# Nanobody substitutions against a bacterial response regulatory domain-containing protein

Target sequence: MNNKSVLICEDDEGIIDIAQIVLSDKGYSVICLVNSYNIYSVIEAKKPDLLILDLWISGTSGEEITRTLKADSTKKHIPVIIMSAHKNGPAIAREAGAEGFLRKPFDINELEEIVEQFL

Starting nanobody, numbered sequentially like the target: QVQLVESGGGSVQAGGSLRLSCVASGDINIIQAFGWFRQAPGKEREGVAALNLFTGKTYYADSVKGRFTVSLDNAKNTVYLQMNSLKPEDTALYYCAAGLSTIRLSVSESSFDYWGQGTQVTVSA

All structures and outcomes here come from computation rather than measurement.

## Trial 1: leucine 53 to tryptophan

Q: In your opinion, does leucine 53 to tryptophan push the binder's predicted affinity up or down?

A: Up. Both side chains at this CDR2 position lie against the target's helical Arg94, but tryptophan's broad ring probably suits arginine's flat, charged end better. The gain comes although framework Asn74 loses its hydrogen bond to Arg94. This variant becomes the parent sequence.

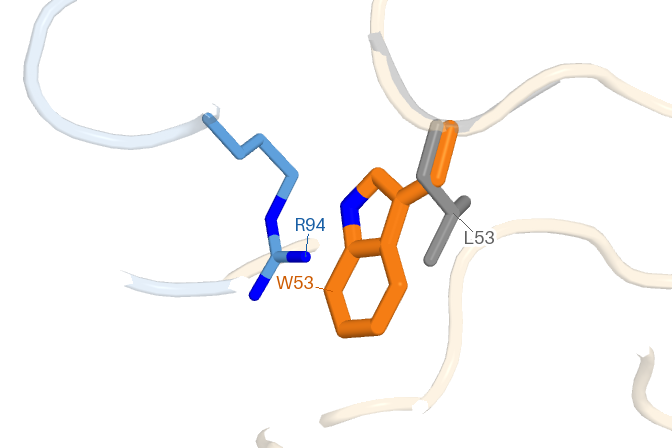
Leucine 53 to tryptophan beside Arg94, with the old side chain gray, the new one orange and the target blue. In every panel, a dashed line is a polar contact in that particular model; the text goes by what most predictions agree on, which may be fewer bonds.

## Trial 2: arginine 104 to tyrosine

Q: What does arginine 104 to tyrosine predict for target engagement?

A: Probably no change. In CDR3, Arg104 touches the target's Glu113 and forms a salt bridge with it. Tyrosine keeps the contact and trades the bridge for a hydrogen bond to the target's Asn109 backbone. The parent sequence stays.

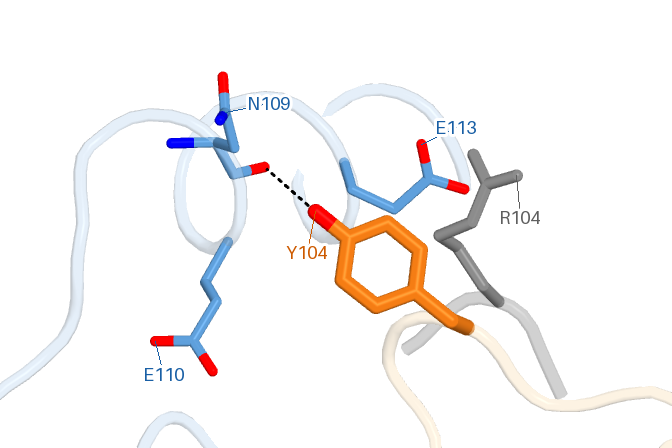
Arginine 104 to tyrosine near the target's Asn109, Glu110 and Glu113.

## Trial 3: asparagine 29 to isoleucine, tryptophan 53 to glutamine

Q: With asparagine 29 to isoleucine and tryptophan 53 to glutamine, does the binder gain or lose predicted affinity?

A: It loses a great deal, and no reliable pose emerges. In the parent sequence, CDR1's Asn29 rests on the target's Asn88 and Ala91, with a backbone hydrogen bond to the latter, while Trp53 covers Arg94. Either substitution could be responsible, and both are dropped.

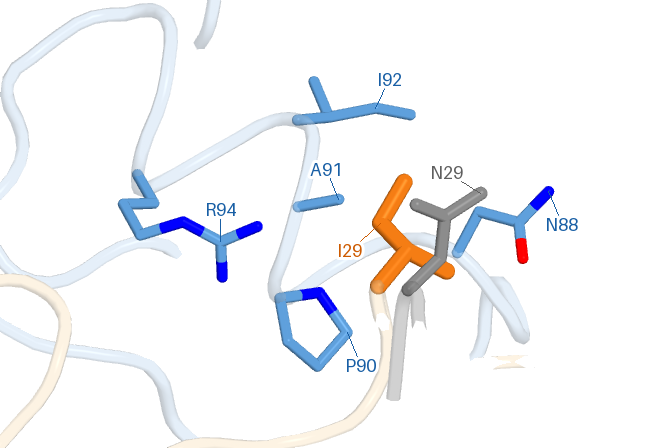
Asparagine 29 to isoleucine, overlaid on the earlier pose near the target's Asn88 and Ala91.

## Trial 4: phenylalanine 54 to tryptophan, arginine 104 to asparagine

Q: Evaluate phenylalanine 54 to tryptophan with arginine 104 to asparagine: better, worse or equivalent predicted binder?

A: Much worse, with no dependable placement. CDR2's Phe54 nestles among the target's Pro90, Ala93, Arg94, Glu99, Gly100 and Phe101. The pair enlarges that ring and removes Arg104's salt bridge, so this trial cannot separate the effects. Neither is kept.

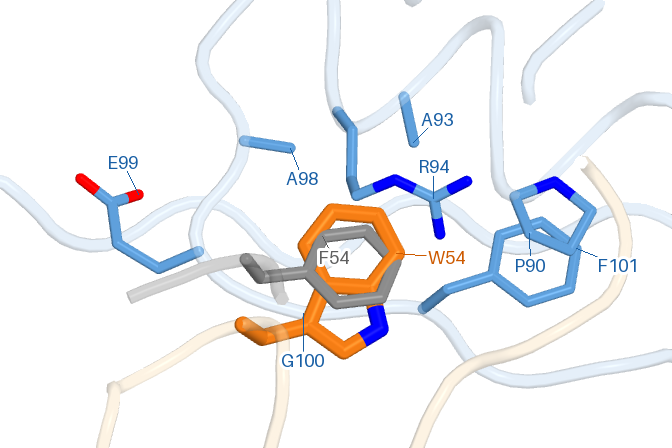
Phenylalanine 54 to tryptophan among the target's Pro90, Ala93, Arg94 and Phe101.

## Trial 5: isoleucine 103 to proline

Q: Does isoleucine 103 to proline strengthen the binder's modelled hold?

A: No, it weakens sharply, leaving the pose uncertain. CDR3's Ile103 lies along a target helix at Glu110, Glu113 and Ile114. Proline probably shrinks that nonpolar contact and constrains the loop. Isoleucine stays.

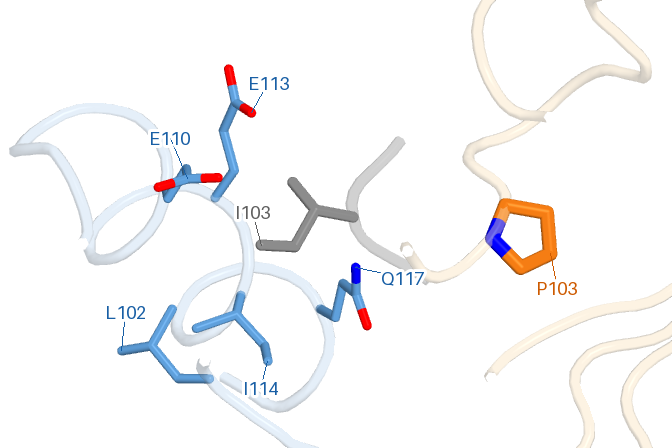
Isoleucine 103 to proline, overlaid on the earlier pose near the target's Glu110, Glu113 and Ile114.

## Trial 6: isoleucine 30 to leucine, isoleucine 31 to tryptophan

Q: Would you expect isoleucine 30 to leucine with isoleucine 31 to tryptophan to move affinity up or down?

A: Far down, with no convincing model of the complex. In CDR1, Ile30 touches the target's Lys87, and Ile31 makes a backbone hydrogen bond with the target's Arg94. Tryptophan may crowd the loop, but neither substitution is tested alone. Both are discarded.

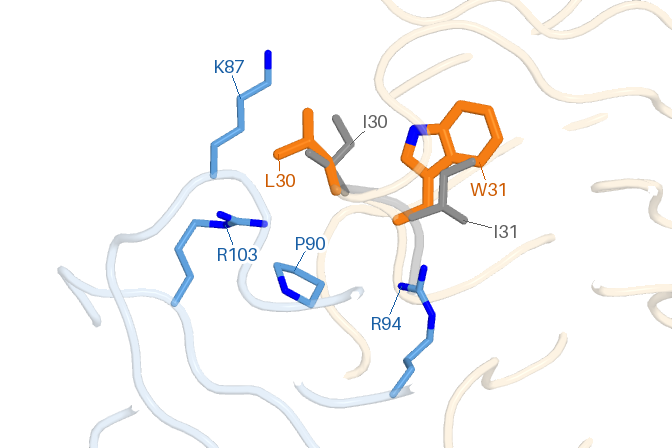
Isoleucine 30 to leucine and isoleucine 31 to tryptophan near the target's Lys87, Pro90 and Arg94.

## Trial 7: arginine 104 to asparagine

Q: Predict the consequence of arginine 104 to asparagine alone for target engagement.

A: Probably no change. Asparagine still touches the target's Glu113 without a salt bridge, so the charge seems dispensable. That shifts suspicion in trial 4 toward the other substitution. The parent sequence is unchanged.

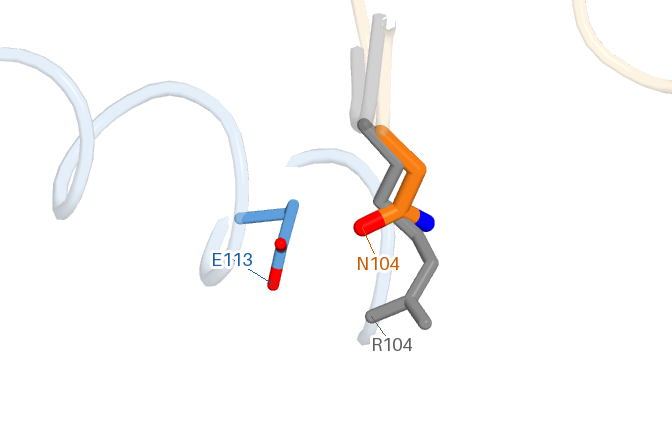
Arginine 104 to asparagine beside the target's Glu113.

## Trial 8: threonine 55 to phenylalanine, isoleucine 103 to leucine

Q: Tell me whether threonine 55 to phenylalanine with isoleucine 103 to leucine gains or loses computed affinity.

A: It loses heavily, and its position on the target is unresolved. CDR2's small Thr55 sits against the target's Glu99, where a ring might not fit. Leucine also alters the branching that meets the target's Ile114. Either could matter, and neither is retained.

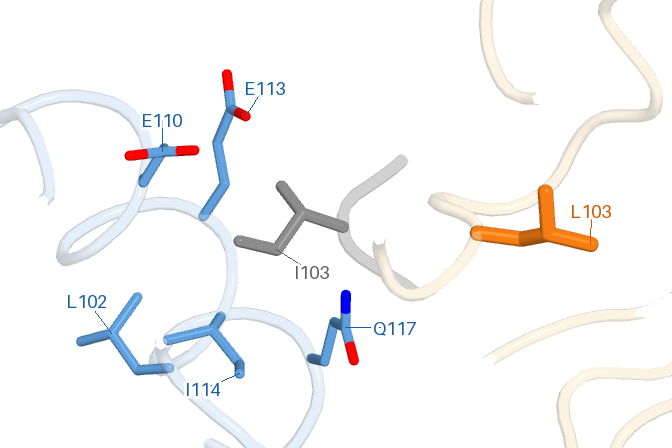
Isoleucine 103 to leucine, overlaid on the earlier pose near the target's Glu110, Glu113 and Ile114.

## Trial 9: threonine 55 to serine, arginine 104 to serine

Q: Is threonine 55 to serine with arginine 104 to serine predicted to bind better, worse or equivalently?

A: Much worse, again without a trustworthy pose. Serine removes a methyl group near the target's Glu99 and shortens the reach toward its Glu113. Position 104's earlier tolerance casts suspicion on position 55, though serine is never tried singly at either. The parent sequence stands.

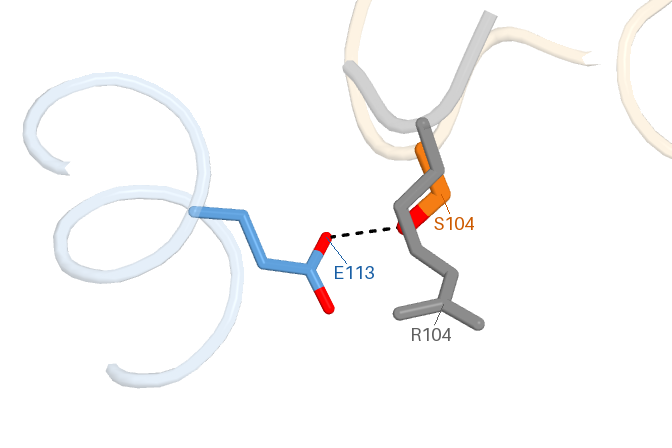
Arginine 104 to serine beside the target's Glu113.

## Trial 10: tryptophan 53 to glutamine

Q: Does tryptophan 53 to glutamine alone strengthen predicted binding?

A: No, it weakens it greatly. Glutamine still meets the target's Arg94, suggesting that a nonpolar or aromatic surface matters more than mere contact. This substitution could account for trial 3 by itself. Tryptophan stays.

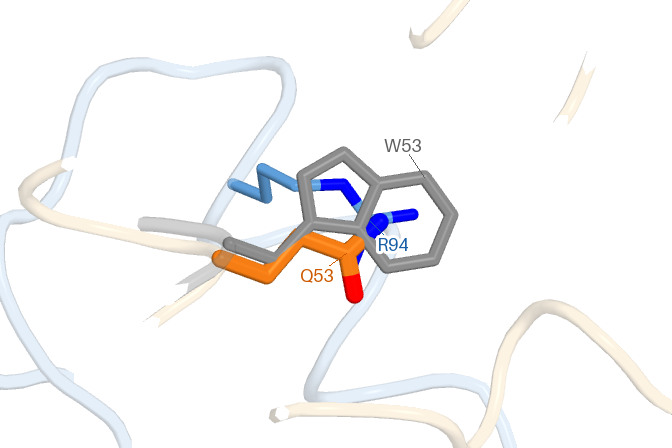
Tryptophan 53 to glutamine beside the target's Arg94.

## Trial 11: asparagine 29 to aspartate, glutamine 32 to glutamate

Q: In your view, does asparagine 29 to aspartate with glutamine 32 to glutamate raise or lower predicted affinity?

A: It lowers it. Both CDR1 positions keep their target contacts, 29 with Asn88 and Ala91 and 32 with Pro90 and Phe101, so contacts do not explain the loss. Negative charge against these uncharged residues may be costly at either position. The amides stay.

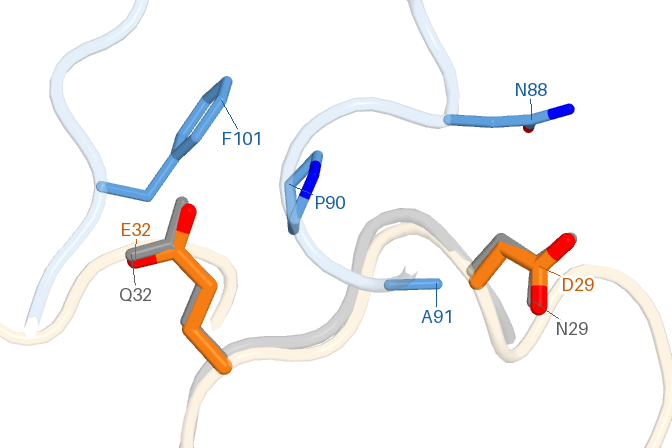
Asparagine 29 to aspartate and glutamine 32 to glutamate near the target's Asn88, Pro90, Ala91 and Phe101.

## Trial 12: glutamine 32 to methionine, tryptophan 53 to leucine

Q: Predict how glutamine 32 to methionine with tryptophan 53 to leucine affects engagement.

A: Probably little. Methionine keeps the target's Pro90 and Phe101 in contact, and leucine keeps Arg94. The binder's Asn74 regains its bond to Arg94, its Asp27 touches the target's Lys87, and its Leu100 forms a backbone hydrogen bond with the target's Arg103. Since leucine trails tryptophan in trial 1, methionine may be compensating. The parent sequence remains.

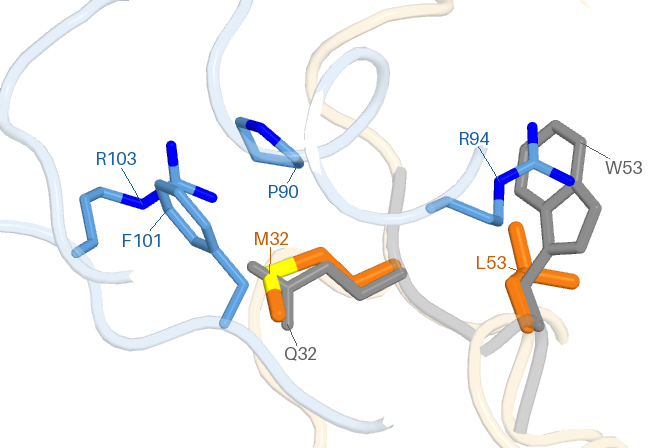
Glutamine 32 to methionine and tryptophan 53 to leucine near the target's Pro90, Arg94 and Phe101.

## Trial 13: isoleucine 30 to glutamine, isoleucine 31 to valine

Q: Does the variant with isoleucine 30 to glutamine and isoleucine 31 to valine gain or lose modelled affinity?

A: It gains. Position 30 now only grazes the target's Lys87, Pro90 and Arg103. Position 31 loses its backbone hydrogen bond and just brushes the target's Pro90 and Arg94. These lighter contacts do not explain the gain, and neither substitution can be credited alone. Both enter the parent sequence.

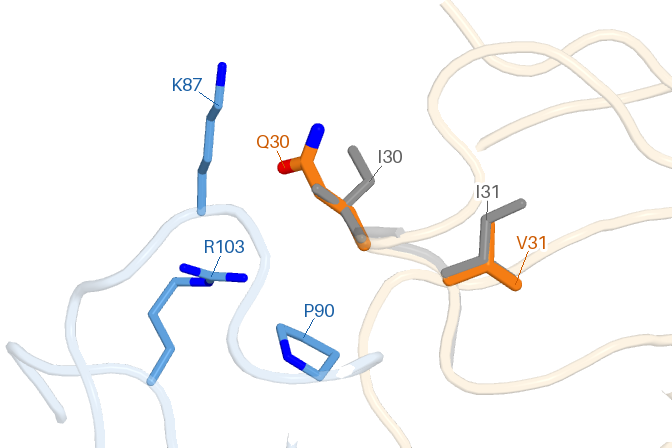
Isoleucine 30 to glutamine and isoleucine 31 to valine near the target's Lys87, Pro90 and Arg103.

## Trial 14: isoleucine 103 to phenylalanine

Q: Evaluate isoleucine 103 to phenylalanine: better, worse or equivalent in prediction?

A: Worse. The ring keeps the target's Glu110 and Glu113 but exchanges Ile114 for Asn109. The binder's Gln32, Thr55 and Thr102 also lose their respective contacts with the target's Phe101, Glu99 and Gln117, suggesting that the extra bulk shifts the binder. Isoleucine is retained.

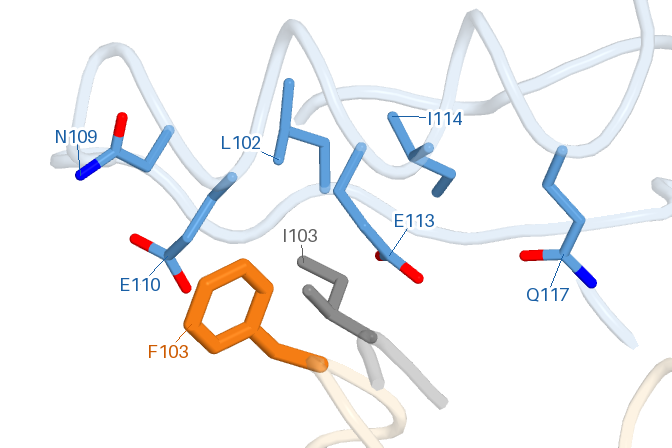
Isoleucine 103 to phenylalanine near the target's Asn109, Glu110, Glu113 and Ile114.

## Trial 15: threonine 102 to asparagine

Q: Is threonine 102 to asparagine expected to tighten the binder's hold?

A: No, it loosens it greatly. CDR3's Thr102 makes a backbone hydrogen bond with the target's Gln117, which asparagine scarcely reaches. Threonine's branched side chain may position the loop for that bond. A salt bridge gained between the binder's Asp27 and the target's Lys87 does not compensate. Threonine stays.

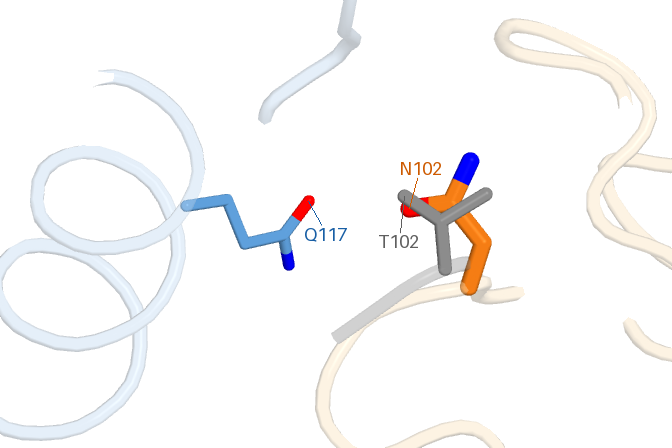
Threonine 102 to asparagine beside the target's Gln117.

## Trial 16: isoleucine 103 to tyrosine

Q: Which way do you think isoleucine 103 to tyrosine pushes computed affinity?

A: Down. Like phenylalanine, tyrosine leaves the target's Ile114 for Asn109, and the binder loses its contacts from Thr55 to Glu99 and from Thr102 to Gln117. Its Val31 gains a backbone hydrogen bond with the target's Arg94, but rings still seem to fit poorly at 103. The parent sequence holds.

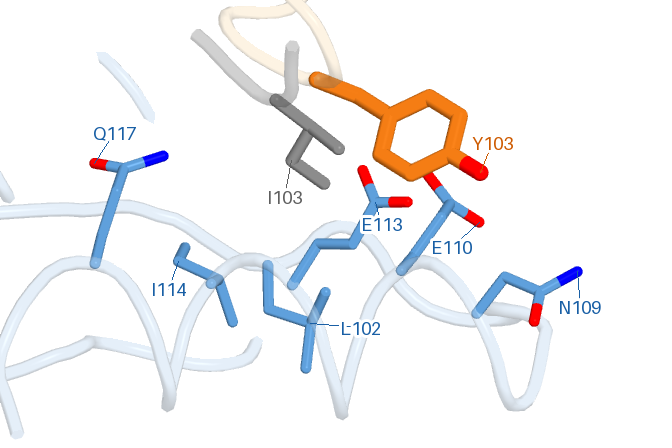
Isoleucine 103 to tyrosine near the target's Asn109, Glu110, Glu113 and Ile114.

## Trial 17: phenylalanine 54 to tryptophan

Q: Predict the effect of phenylalanine 54 to tryptophan alone on engagement.

A: Probably far weaker engagement, with no credible pose. Phenylalanine fits between the target's helix at Pro90 to Arg94 and its strand at Gly100 and Phe101, a space that seems too tight for tryptophan. This supports the suspicion about trial 4. Phenylalanine stays.

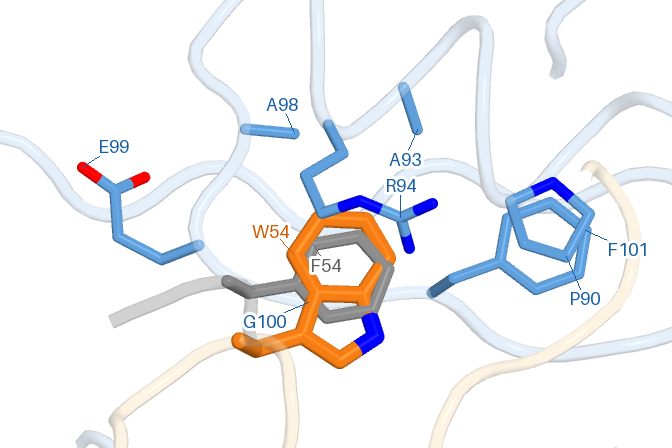
Phenylalanine 54 to tryptophan among the target's Pro90, Arg94, Gly100 and Phe101.

## The resulting design

The best design comes from trial 13 and carries Gln30, Val31 and Trp53. It is predicted to bind far better than the starting nanobody, with moderate confidence in its interface.

Final sequence: QVQLVESGGGSVQAGGSLRLSCVASGDINQVQAFGWFRQAPGKEREGVAALNWFTGKTYYADSVKGRFTVSLDNAKNTVYLQMNSLKPEDTALYYCAAGLSTIRLSVSESSFDYWGQGTQVTVSA

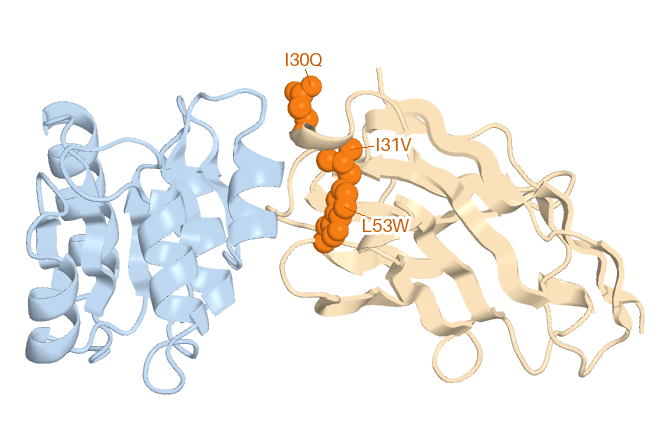
The final complex, with the target pale blue, the binder pale orange and side chains that differ from the start as orange spheres.

## What this target wants

In CDR2, the predictions favor tryptophan at 53 against the target's Arg94 and phenylalanine at 54 between its helix and strand. Threonine at 55, beside the target's Glu99, is the safest choice, though it is replaced only in pairs.

In CDR3, they favor threonine at 102 for the bond to the target's Gln117 and isoleucine at 103 against its Ile114. Position 104 accepts arginine, tyrosine or asparagine beside the target's Glu113.

In CDR1, they favor neutral residues at 29 and 32, facing the target's Ala91 and Phe101 respectively, with glutamine and valine together at 30 and 31.

The predictions argue against glutamine at 53, tryptophan at 54, asparagine at 102, proline or aromatic rings at 103, paired acids at 29 and 32, and leucine with tryptophan at 30 and 31.